A tyrosine on a strand, flanked by a leucine-bearing loop and a helix with nonpolar side chains, is the landmark of this site on a universal stress protein from Alphaproteobacteria. The binder is a helical miniprotein of 84 residues. All structures and binding effects described here are computed, not measured in a laboratory.

Target sequence: MYKKIIVAMALDHGIGAKALDVARSLKADGGEIYAVHVYEPLQGSVSAFVSEEAVNNALQKVKDALAERTRDAADVEGVLLKGHSGRAIADHAREVGADCIIIGSHKPGLRDFLIGSTAARVMRHAHCSVHLLR

Starting binder: MKKKKKSKKIIKLFNALFEQAKKTDNSTLVFFILVDELSKKGFKGFNKRAKREILEIAKKYRHFFEDNPPYYEKLLEKLKEKLN

Predicted structure:
């Protein structure tokens, strides 16, 4: 059983609830579950055209979506990270001493049957167990 | 006169947002901004080429929201109508 589990949340439908259920099944008593979403910051050339209010409103929508995914799970904490997708997840897992990362292999794009770049990077860089959900 | 400058600024903004959304693997933040701005401002100020580029990017990113396609398909339909 794992003491600290990171669940990588893409904030699309379907996989999030299953991933949290898996995390609960794998968690030790007194263990922790963190639902983690990574956003990439606006590039400087883009941020010059977007008001800080518009960015803050969008960030709040991201936070609300993450909170909605964890609303009925008092033992789950939502965490929003800024950075490059899979690297940020793997680095955060190392920083907080996570012993498990749960991440979906389901990816948007032209190749739905392939492991997405986020999942691939997590598996490449993670120091701990990685559970890949299909 | 000032309408032309405002339209040019809006086109630049949307192009920049689309370019960043295209480049990032996990661009949920950028996509929320993009969808919100398109919903509020519509497609005024976009020429036919820009509208077509928007449509192509939206199609490419449809897979990003496969579990919730109705909103995305409705946006795609509106884009197609505006191209005609």
């Amino acid at each position: 059983m794992y003491k600290k589990i990171i669940v990588a949340m893409a904030l699309d439908h379907g996989i999030g609830a299953k991933a949290l259920d898996v995390a609960r099944s794998l968690k030790a008593d007194g263990g922790e579950i963190y639902a983690v979403h990574v956003y990439e910051p606006l590039q400087g050339s883009v941020s010059a055209f977007v008001s800080e209010e518009a960015v803050n409103n969008a960030l709040q929508k991201v936070k609300d979506a993450l909170a909605e995914r964890t609303r009925d799970a008092a033992d789950v904490e939502g965490v929003l990270l800024k950075g490059h997708s899979g690297r940020a997840i793997a680095d955060h897992a190392r920083e907080v001493g996570a012993d498990c990362i749960i991440i979906g292999s389901h990816k948007p794009g032209l190749r739905d049957f392939l492991i997405g770049s986020t999942a691939a990077r997590v598996m490449r860089h993670a120091h701990c167990s990685v559970h890949l959900l299909r | 006169m000032k309408k032309k400058k405002k339209s040019k600024k809006i086109i630049k903004l949307f192009n920049a947002l689309f370019e960043q959304a295209k480049k990032t693997d996990n661009s949920t933040l950028v996509f929320f901004i993009l969808v919100d701005e398109l919903s509020k401002k519509g497609f005024k100020g976009f020429n036919k080429r820009a509208k077509r580029e928007i449509l192509e990017i939206a199609k490419k990113y449809r897979h990003f929201f496969e579990d919730n396609p109705p909103y995305y398909e409705k946006l795609l339909e509106k884009l197609k109508e505006k191209l005609n």

The tyrosine is the target's Tyr39. Substitutions are always in the binder, and each mutant is compared with its parent, the best design up to that point.

## Mutant 1

In Ala16Lys/Leu17Ala/Asp25Glu/Leu29Phe, the original Ala16 and Leu17 rest against target Val46, Asp25 hydrogen-bonds to target Ser117 and Thr118, and Leu29 meets target Tyr39, Ala58 and Leu59. Predicted binding is weaker, and the parent stays. No reliable bound structure emerges. A charge beside Val46 and a shortened leucine may both hurt, but the substitutions cannot be separated.

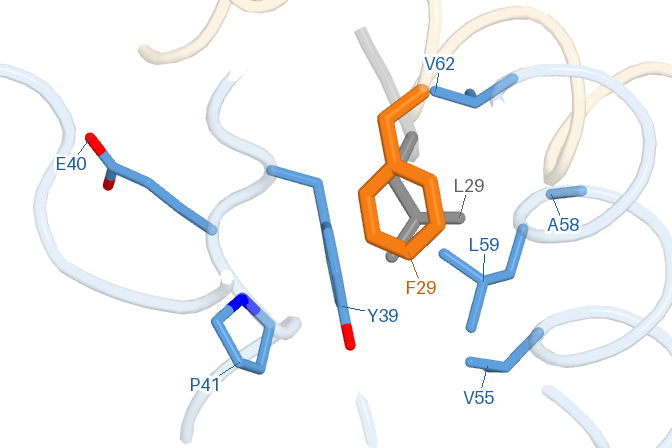
Leu29Phe near target Tyr39, Ala58 and Leu59, with the old side chain gray, the new one orange and target residues blue. Only one of the repeated predictions is pictured each time, with dashes for its possible hydrogen bonds; the description keeps to bonds found in a majority of the models.

## Mutant 2

Ala16Leu/Asp25Ser/Ile33Glu/Asp67Glu alters positions 16 and 25 again, along with Asp67, beside target His13, and Ile33, which nestles among target Leu42, Val50, Val55 and Ala58. The set is computed to be unfavorable and is dropped. Its placement is uncertain, though burying a carboxylate in that nonpolar patch is a plausible cost.

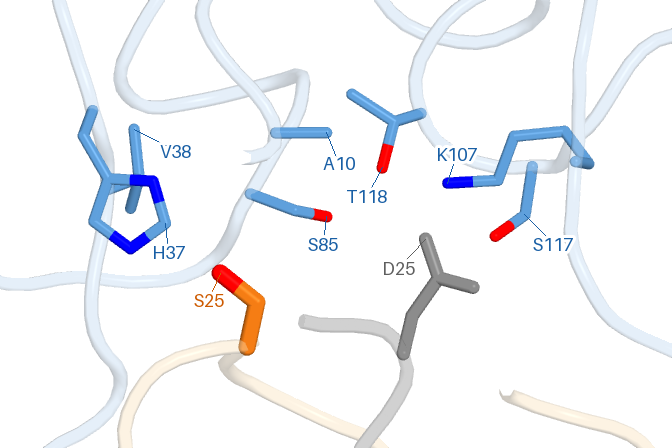
Asp25Ser, overlaid on the parent's pose, near target Ser85, Ser117 and Thr118.

## Mutant 3

Ala16Ser adds a hydroxyl to the methyl group facing target Val46. Predicted binding is essentially unchanged, so alanine stays. Serine only grazes Val46, suggesting that this contact contributes little.

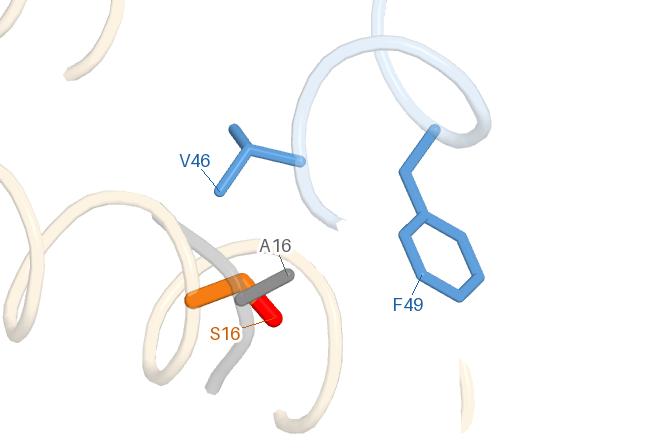
Ala16Ser beside target Val46 and Phe49.

## Mutant 4

Gln20Trp/Asn26Lys/Phe64His/Asp67Gln replaces two partners of the target's backbone: Gln20 hydrogen-bonds to Pro41 and Gln43, and Asn26 to Val38. Phe64 and Asp67 lie by target Asp12 and His13, respectively. The modelled interface deteriorates, and the parent is kept. There is no trustworthy pose to inspect, but tryptophan probably cannot reproduce the bonding of glutamine's amide.

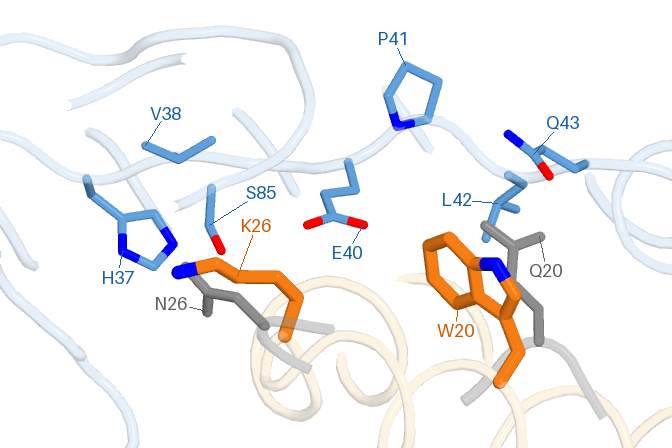
Asn26Lys and Gln20Trp along the target stretch from His37 to Gln43.

## Mutant 5

Asp36Glu lengthens a side chain in the binder's second helix that forms a salt bridge with target Lys61. It is predicted to boost binding, and this mutant becomes the parent. Glutamate keeps the bridge and also lies against target Ala54, Asn57 and Ala58, while binder Leu17 and Glu37 reach target Val50. The extra methylene apparently adds packing without sacrificing the charge pair.

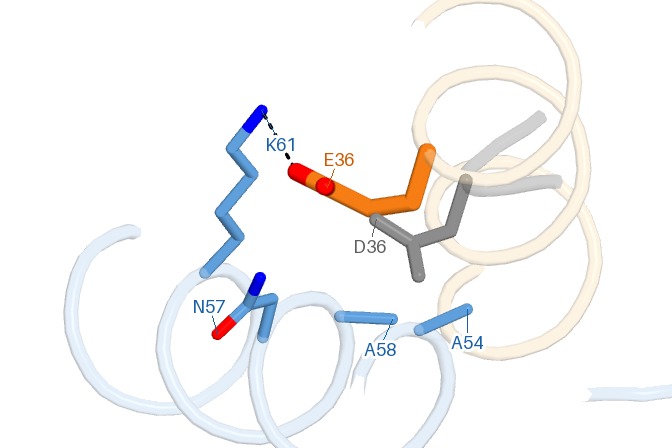
Asp36Glu, with the old binder overlaid on the new pose, near target Ala54, Asn57, Ala58 and Lys61.

## Mutant 6

Next comes Leu17Arg/Lys23Gln/Leu29Gly/Glu37Leu. Leu17 touches target Val46 and Val50, Lys23 brushes target Gln43, Leu29 sits against target Tyr39 and the adjacent helix, and Glu37 bonds to the backbone of target Ser51. Predicted binding is far weaker, and the mutant is discarded. No dependable pose is found. Glycine likely leaves a cavity, and arginine brings charge to a greasy surface.

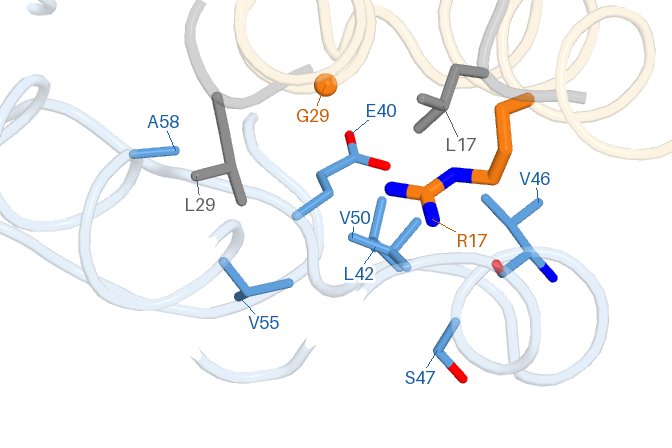
Leu17Arg and Leu29Gly, overlaid on the parent's pose, near target Leu42, Val46, Val50 and Val55.

## Mutant 7

In Asn26Ser/Val35Asp/Asn68Tyr/Pro70Asp, the old Asn26 bonds to target His37 and Val38, Asn68 touches target Asp12, and Val35 and Pro70 have no lasting partner. The modelled interface improves greatly, and all four are carried forward. Asp35 joins Glu36 in pairing with target Lys61, Ser26 keeps the Val38 backbone bond, and Tyr68 and Asp70 only skim Asp12. Binder Tyr71 gains target Leu11, while Leu17 and Glu37 lose Val50. The added salt bridge is an attractive explanation, but it is not tested alone.

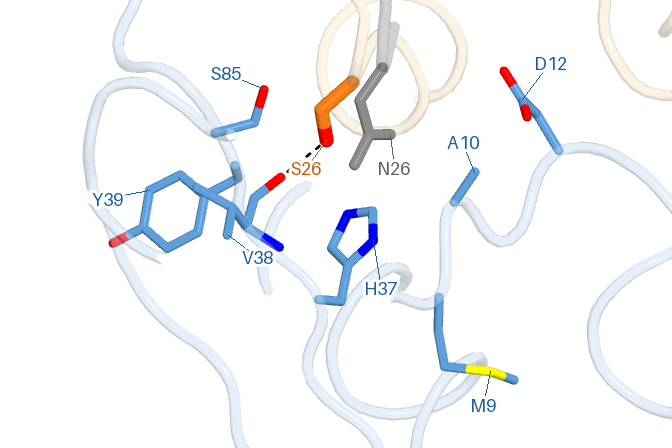
Asn26Ser among target Ala10, Asp12, His37 and Val38.

## Mutant 8

His63Asn changes a residue with no stable target contact. The substitution is computed to be neutral and is not kept. Asparagine finds no partner either, as fits a position off the interface.

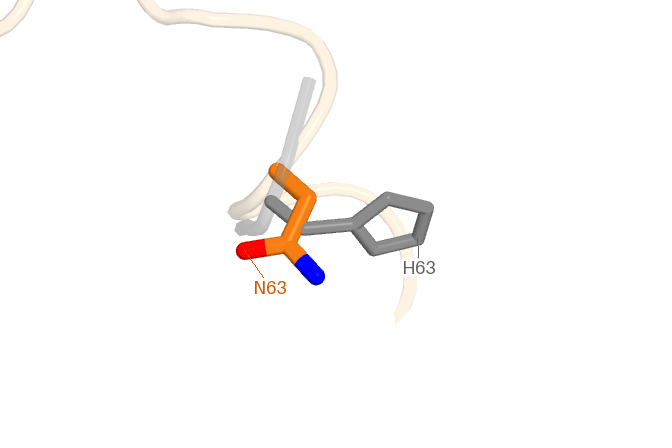
His63Asn, with the old binder overlaid on the new pose and no target residue close enough to draw.

## Mutant 9

Asp25Leu/Ser26Thr/Phe32Tyr/Asp70Phe replaces Asp25 and Ser26, which bond to target Ser117 and Val38, respectively. Phe32 lies across target Ala58, Lys61 and Val62, and Asp70 skims target Asp12 and His13. The combination is predicted to diminish binding sharply and is rejected. Tyr32 preserves its contacts and Phe70 meets His13, but Leu25 and Thr26 make neither hydrogen bond. The binder's loop probably depends on such polar anchors.

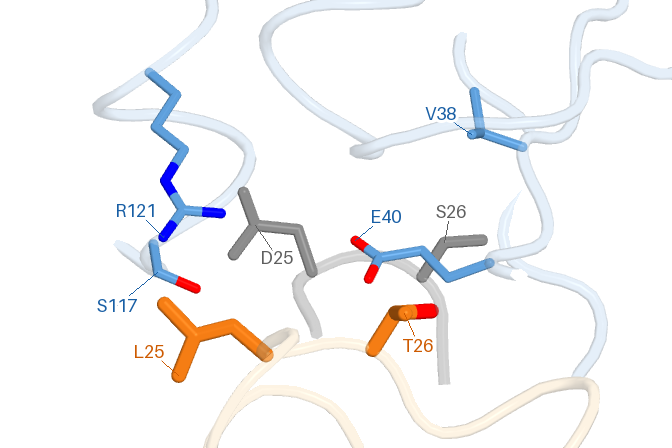
Asp25Leu and Ser26Thr, with the old binder overlaid on the new pose, near target Val38, Glu40, Ser117 and Arg121.

## Mutant 10

Ala16Gly/Leu29Phe/His63Lys/Asp67Asn revisits Ala16, against target Val46, and Leu29, against target Tyr39, Ala58, Leu59 and Val62. His63 is free, and Asp67 brushes target His106. Predicted binding is stronger, making this the new parent. Phe29 extends its reach to target Leu42 and Val55, Asn67 meets target Pro108, and binder Ser26 switches its backbone partner from Val38 to Ala10. Gly16 and Lys63 offer little contact. The ring plausibly fills the pocket better, which would point to its companions, or the earlier parent, as the trouble in mutant 1.

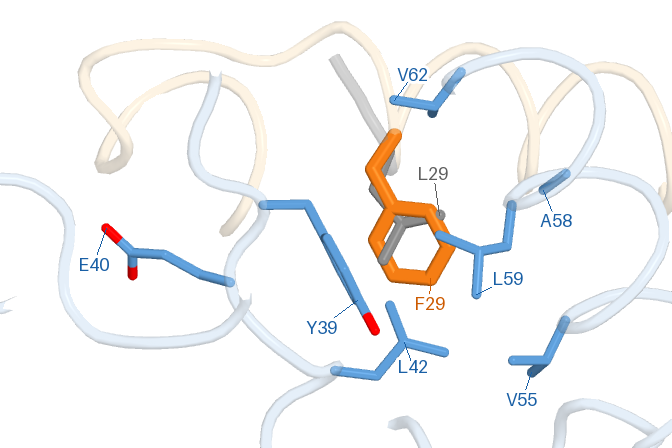
Leu29Phe among target Tyr39, Leu42, Val55, Ala58, Leu59 and Val62.

## Mutant 11

Leu13Val/Phe29Trp/Glu37Arg/Lys63Leu enlarges the ring in the Tyr39 pocket and trims Leu13, which covers target Val46, Phe49 and Val50. Glu37 only grazes that region, and Lys63 has no partner. The result is computed to be unfavorable, so the parent stands. Trp29 keeps the pocket contacts and bonds to the target's Glu40 backbone, while Arg37 and Leu63 reach target Phe49 and Leu110. However, Val13 misses Val50 and binder Gln20 loses its backbone bonds, losses that may outweigh the gains.

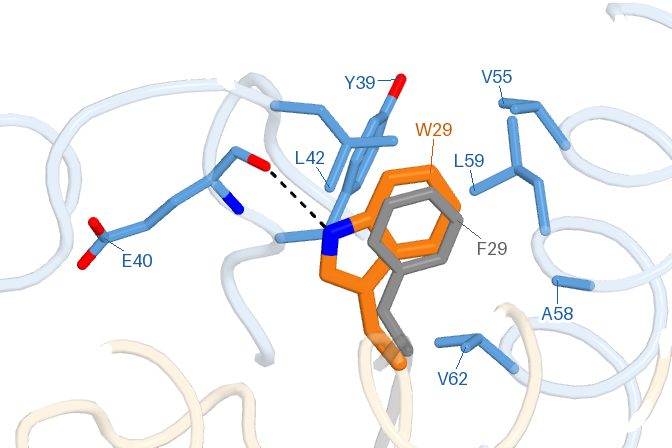
Phe29Trp near target Tyr39, Glu40, Leu42 and Leu59.

## Mutant 12

Gln20His exchanges the amide that bonds to the backbone of target Pro41 and Gln43. The modelled interface deteriorates, and glutamine is retained. Histidine bonds to the target's Glu40 backbone instead, and binder Leu13, Asp25 and Ser26 lose contacts. As a lone substitution, it suggests that glutamine's reach and geometry matter beyond simple polarity.

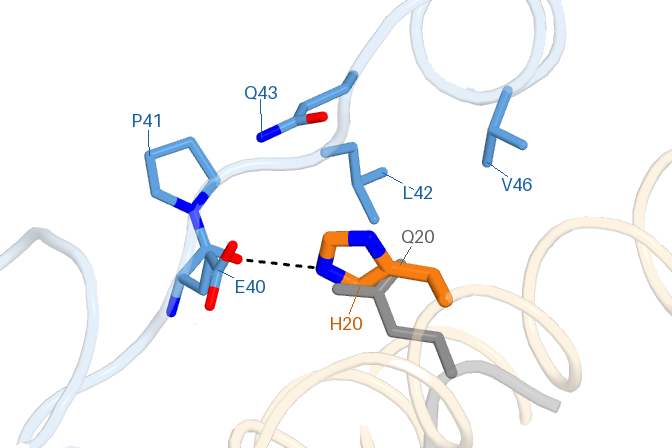
Gln20His beside target Glu40, Pro41, Leu42 and Gln43.

## Mutant 13

In Lys22Glu/Ser27Val/Phe29Trp/Asn67Gly, the backbone of Lys22 bonds to target Lys107, Ser27 bonds to target Asp12, Phe29 occupies the pocket and Asn67 touches target Pro108. Predicted binding is weaker, and nothing is carried forward. Glu22 keeps its backbone bond, but Val27 lets go of Asp12, Gly67 makes only slight contact, and Trp29 misses Leu42, Val55 and Val62. Both the missing hydroxyl and the poorer ring fit could contribute.

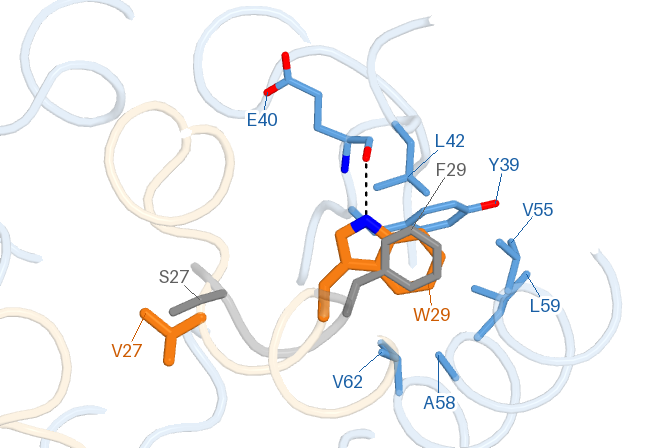
Phe29Trp, from the mutant also bearing Ser27Val, near target Tyr39, Glu40, Ala58 and Leu59.

## Mutant 14

Lys9Ile/Thr24Glu/Ser26Lys/Ser27Leu centers on the binder's loop, where Thr24, Ser26 and Ser27 bond to target Lys107, Ala10 and Asp12, respectively. Lys9 brushes target Phe49. These substitutions are computed to be strongly unfavorable and are dropped. The binder shifts, and although Glu24 and Lys26 find new hydrogen bonds, Glu24 approaches the like-charged target Glu40 and Leu27 holds Asp12 by its backbone alone. Repulsion and crowding are likely causes.

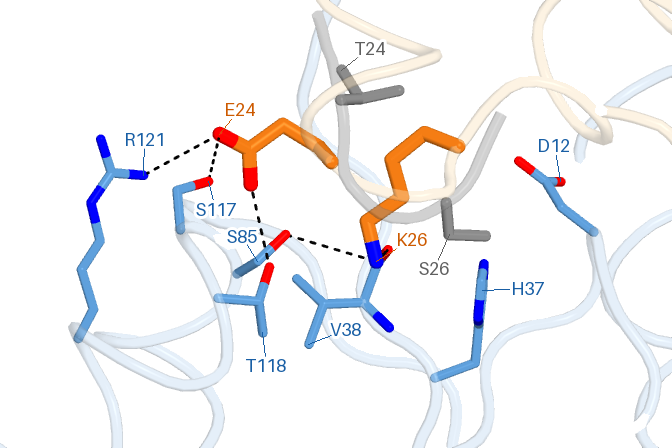
Ser26Lys and Thr24Glu near target Asp12, Val38, Ser85, Ser117 and Thr118.

## Mutant 15

Leu17Ile/Phe29Leu/Lys40Asn/Phe64Gly returns the pocket residue to leucine and alters Leu17, which leans on target Val46. Lys40 skims target Ser51, and Phe64 has no steady target partner. Predicted binding is much weaker, leaving the parent in place. Leu29 fails to reach Leu42 and Val55, and Ile17 makes only glancing contact. This supports phenylalanine at 29, though Gly64 might also destabilize its own helix.

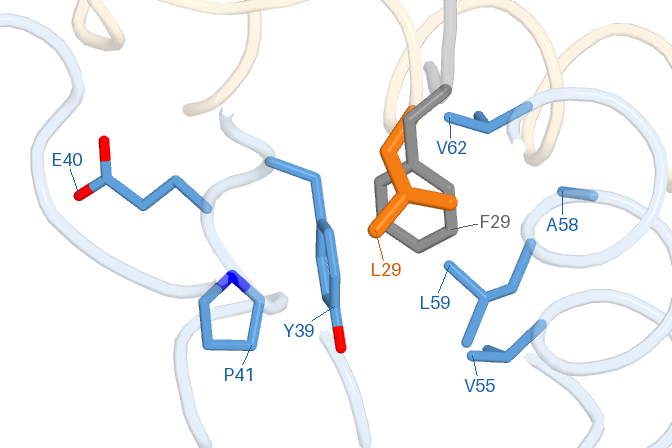
Phe29Leu near target Tyr39, Val55, Ala58, Leu59 and Val62.

## Mutant 16

Lys22Leu/Asp25Ser/Lys63Asp/Glu66Arg changes Lys22, backbone-bonded to target Lys107, and Asp25, bonded to the side chain and backbone of target Thr118. The other two lack target partners. The modelled interface deteriorates severely, and the mutant is set aside. Ser25 bonds to target Ser85 and Thr118 but misses the latter's backbone, Leu22 loses the Lys107 bond, and binder Ser26 releases Ala10. The loop's network appears to loosen as a whole.

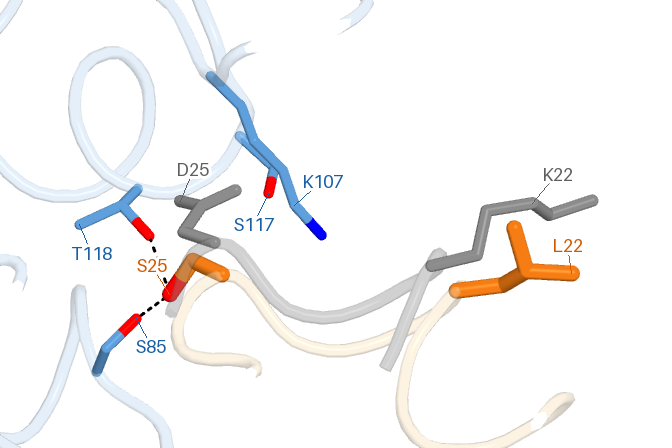
Asp25Ser and Lys22Leu near target Ser85, Lys107, Ser117 and Thr118.

## Mutant 17

Asp25Ser/Glu36Asn/Lys40Glu/Lys63Arg removes the acids that engage target Thr118 and Lys61, plus two lysines with little or no contact. It is predicted to diminish binding and is not adopted. Ser25 bonds only to target Ser85, and Asn36 touches target Ala54 without a salt bridge. Either lost carboxylate could explain the decline.

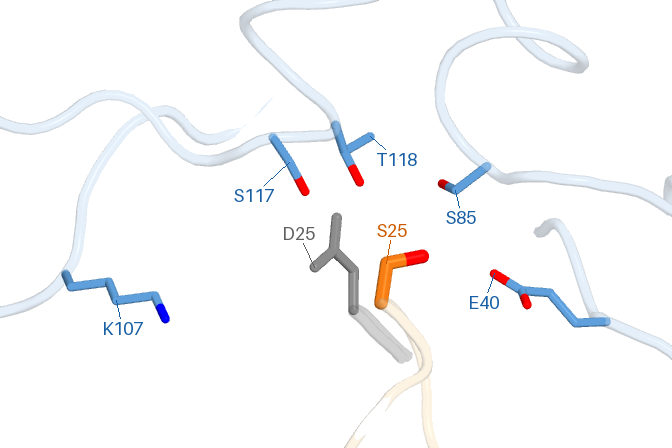
Asp25Ser near target Ser85, Ser117 and Thr118.

## Mutant 18

Lys9Gln neutralizes a residue that grazes target Phe49. Predicted binding hardly moves, and the parent remains. Gln9 settles against Phe49, while binder Thr28 and Tyr68 lose contacts with target Asp12 and Lys107, perhaps offsetting the gain.

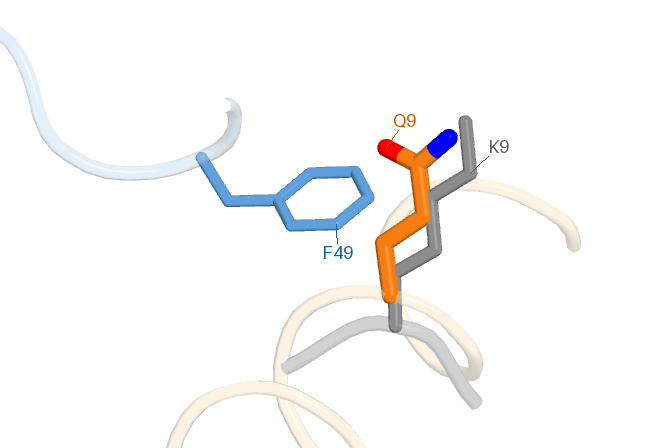
Lys9Gln beside target Phe49.

## What the target wants

The best design is mutant 10, which also inherits the substitutions of mutants 5 and 7. Its interface is confidently modelled, and its predicted binding is far stronger than that of the starting binder.

Final binder: MKKKKKSKKIIKLFNGLFEQAKKTDSSTFVFFILDEELSKKGFKGFNKRAKREILEIAKKYRKFFENYPDYYEKLLEKLKEKLN

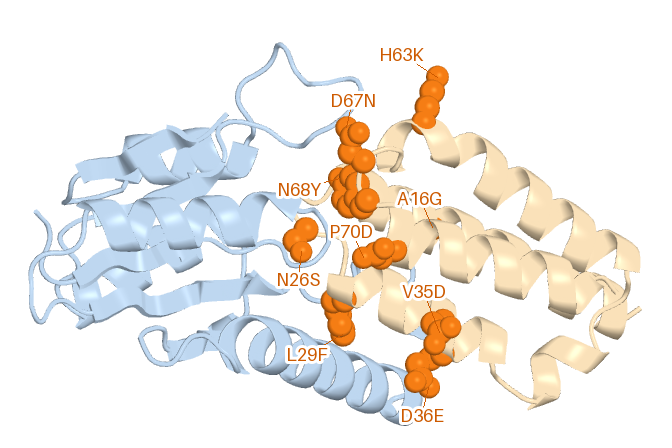
The final complex, with the target pale blue, the binder pale orange and side chains that differ from the start as orange spheres.

The predictions favor a nonpolar core: binder Phe29 in the pocket of target Tyr39, Leu42, Val55 and Leu59, flanked by Phe32 and Ile33, with Leu13 and Leu17 covering target Val46. Around it they favor acids at binder positions 35 and 36 facing target Lys61, Gln20 against the target's Pro41 and Gln43 backbone, Asp25 at target Thr118, and small serines at 26 and 27 for target Ala10 and Asp12. Binder positions 9, 16 and 63 tolerate the modest changes tried singly.

The predictions argue against charges or cavities in the core, tryptophan at 29, bulky residues in the binder's loop, and an acid near target Glu40. Only the preferences for Glu36 and Gln20 rest on single substitutions; the others are inferred from contacts and combined changes.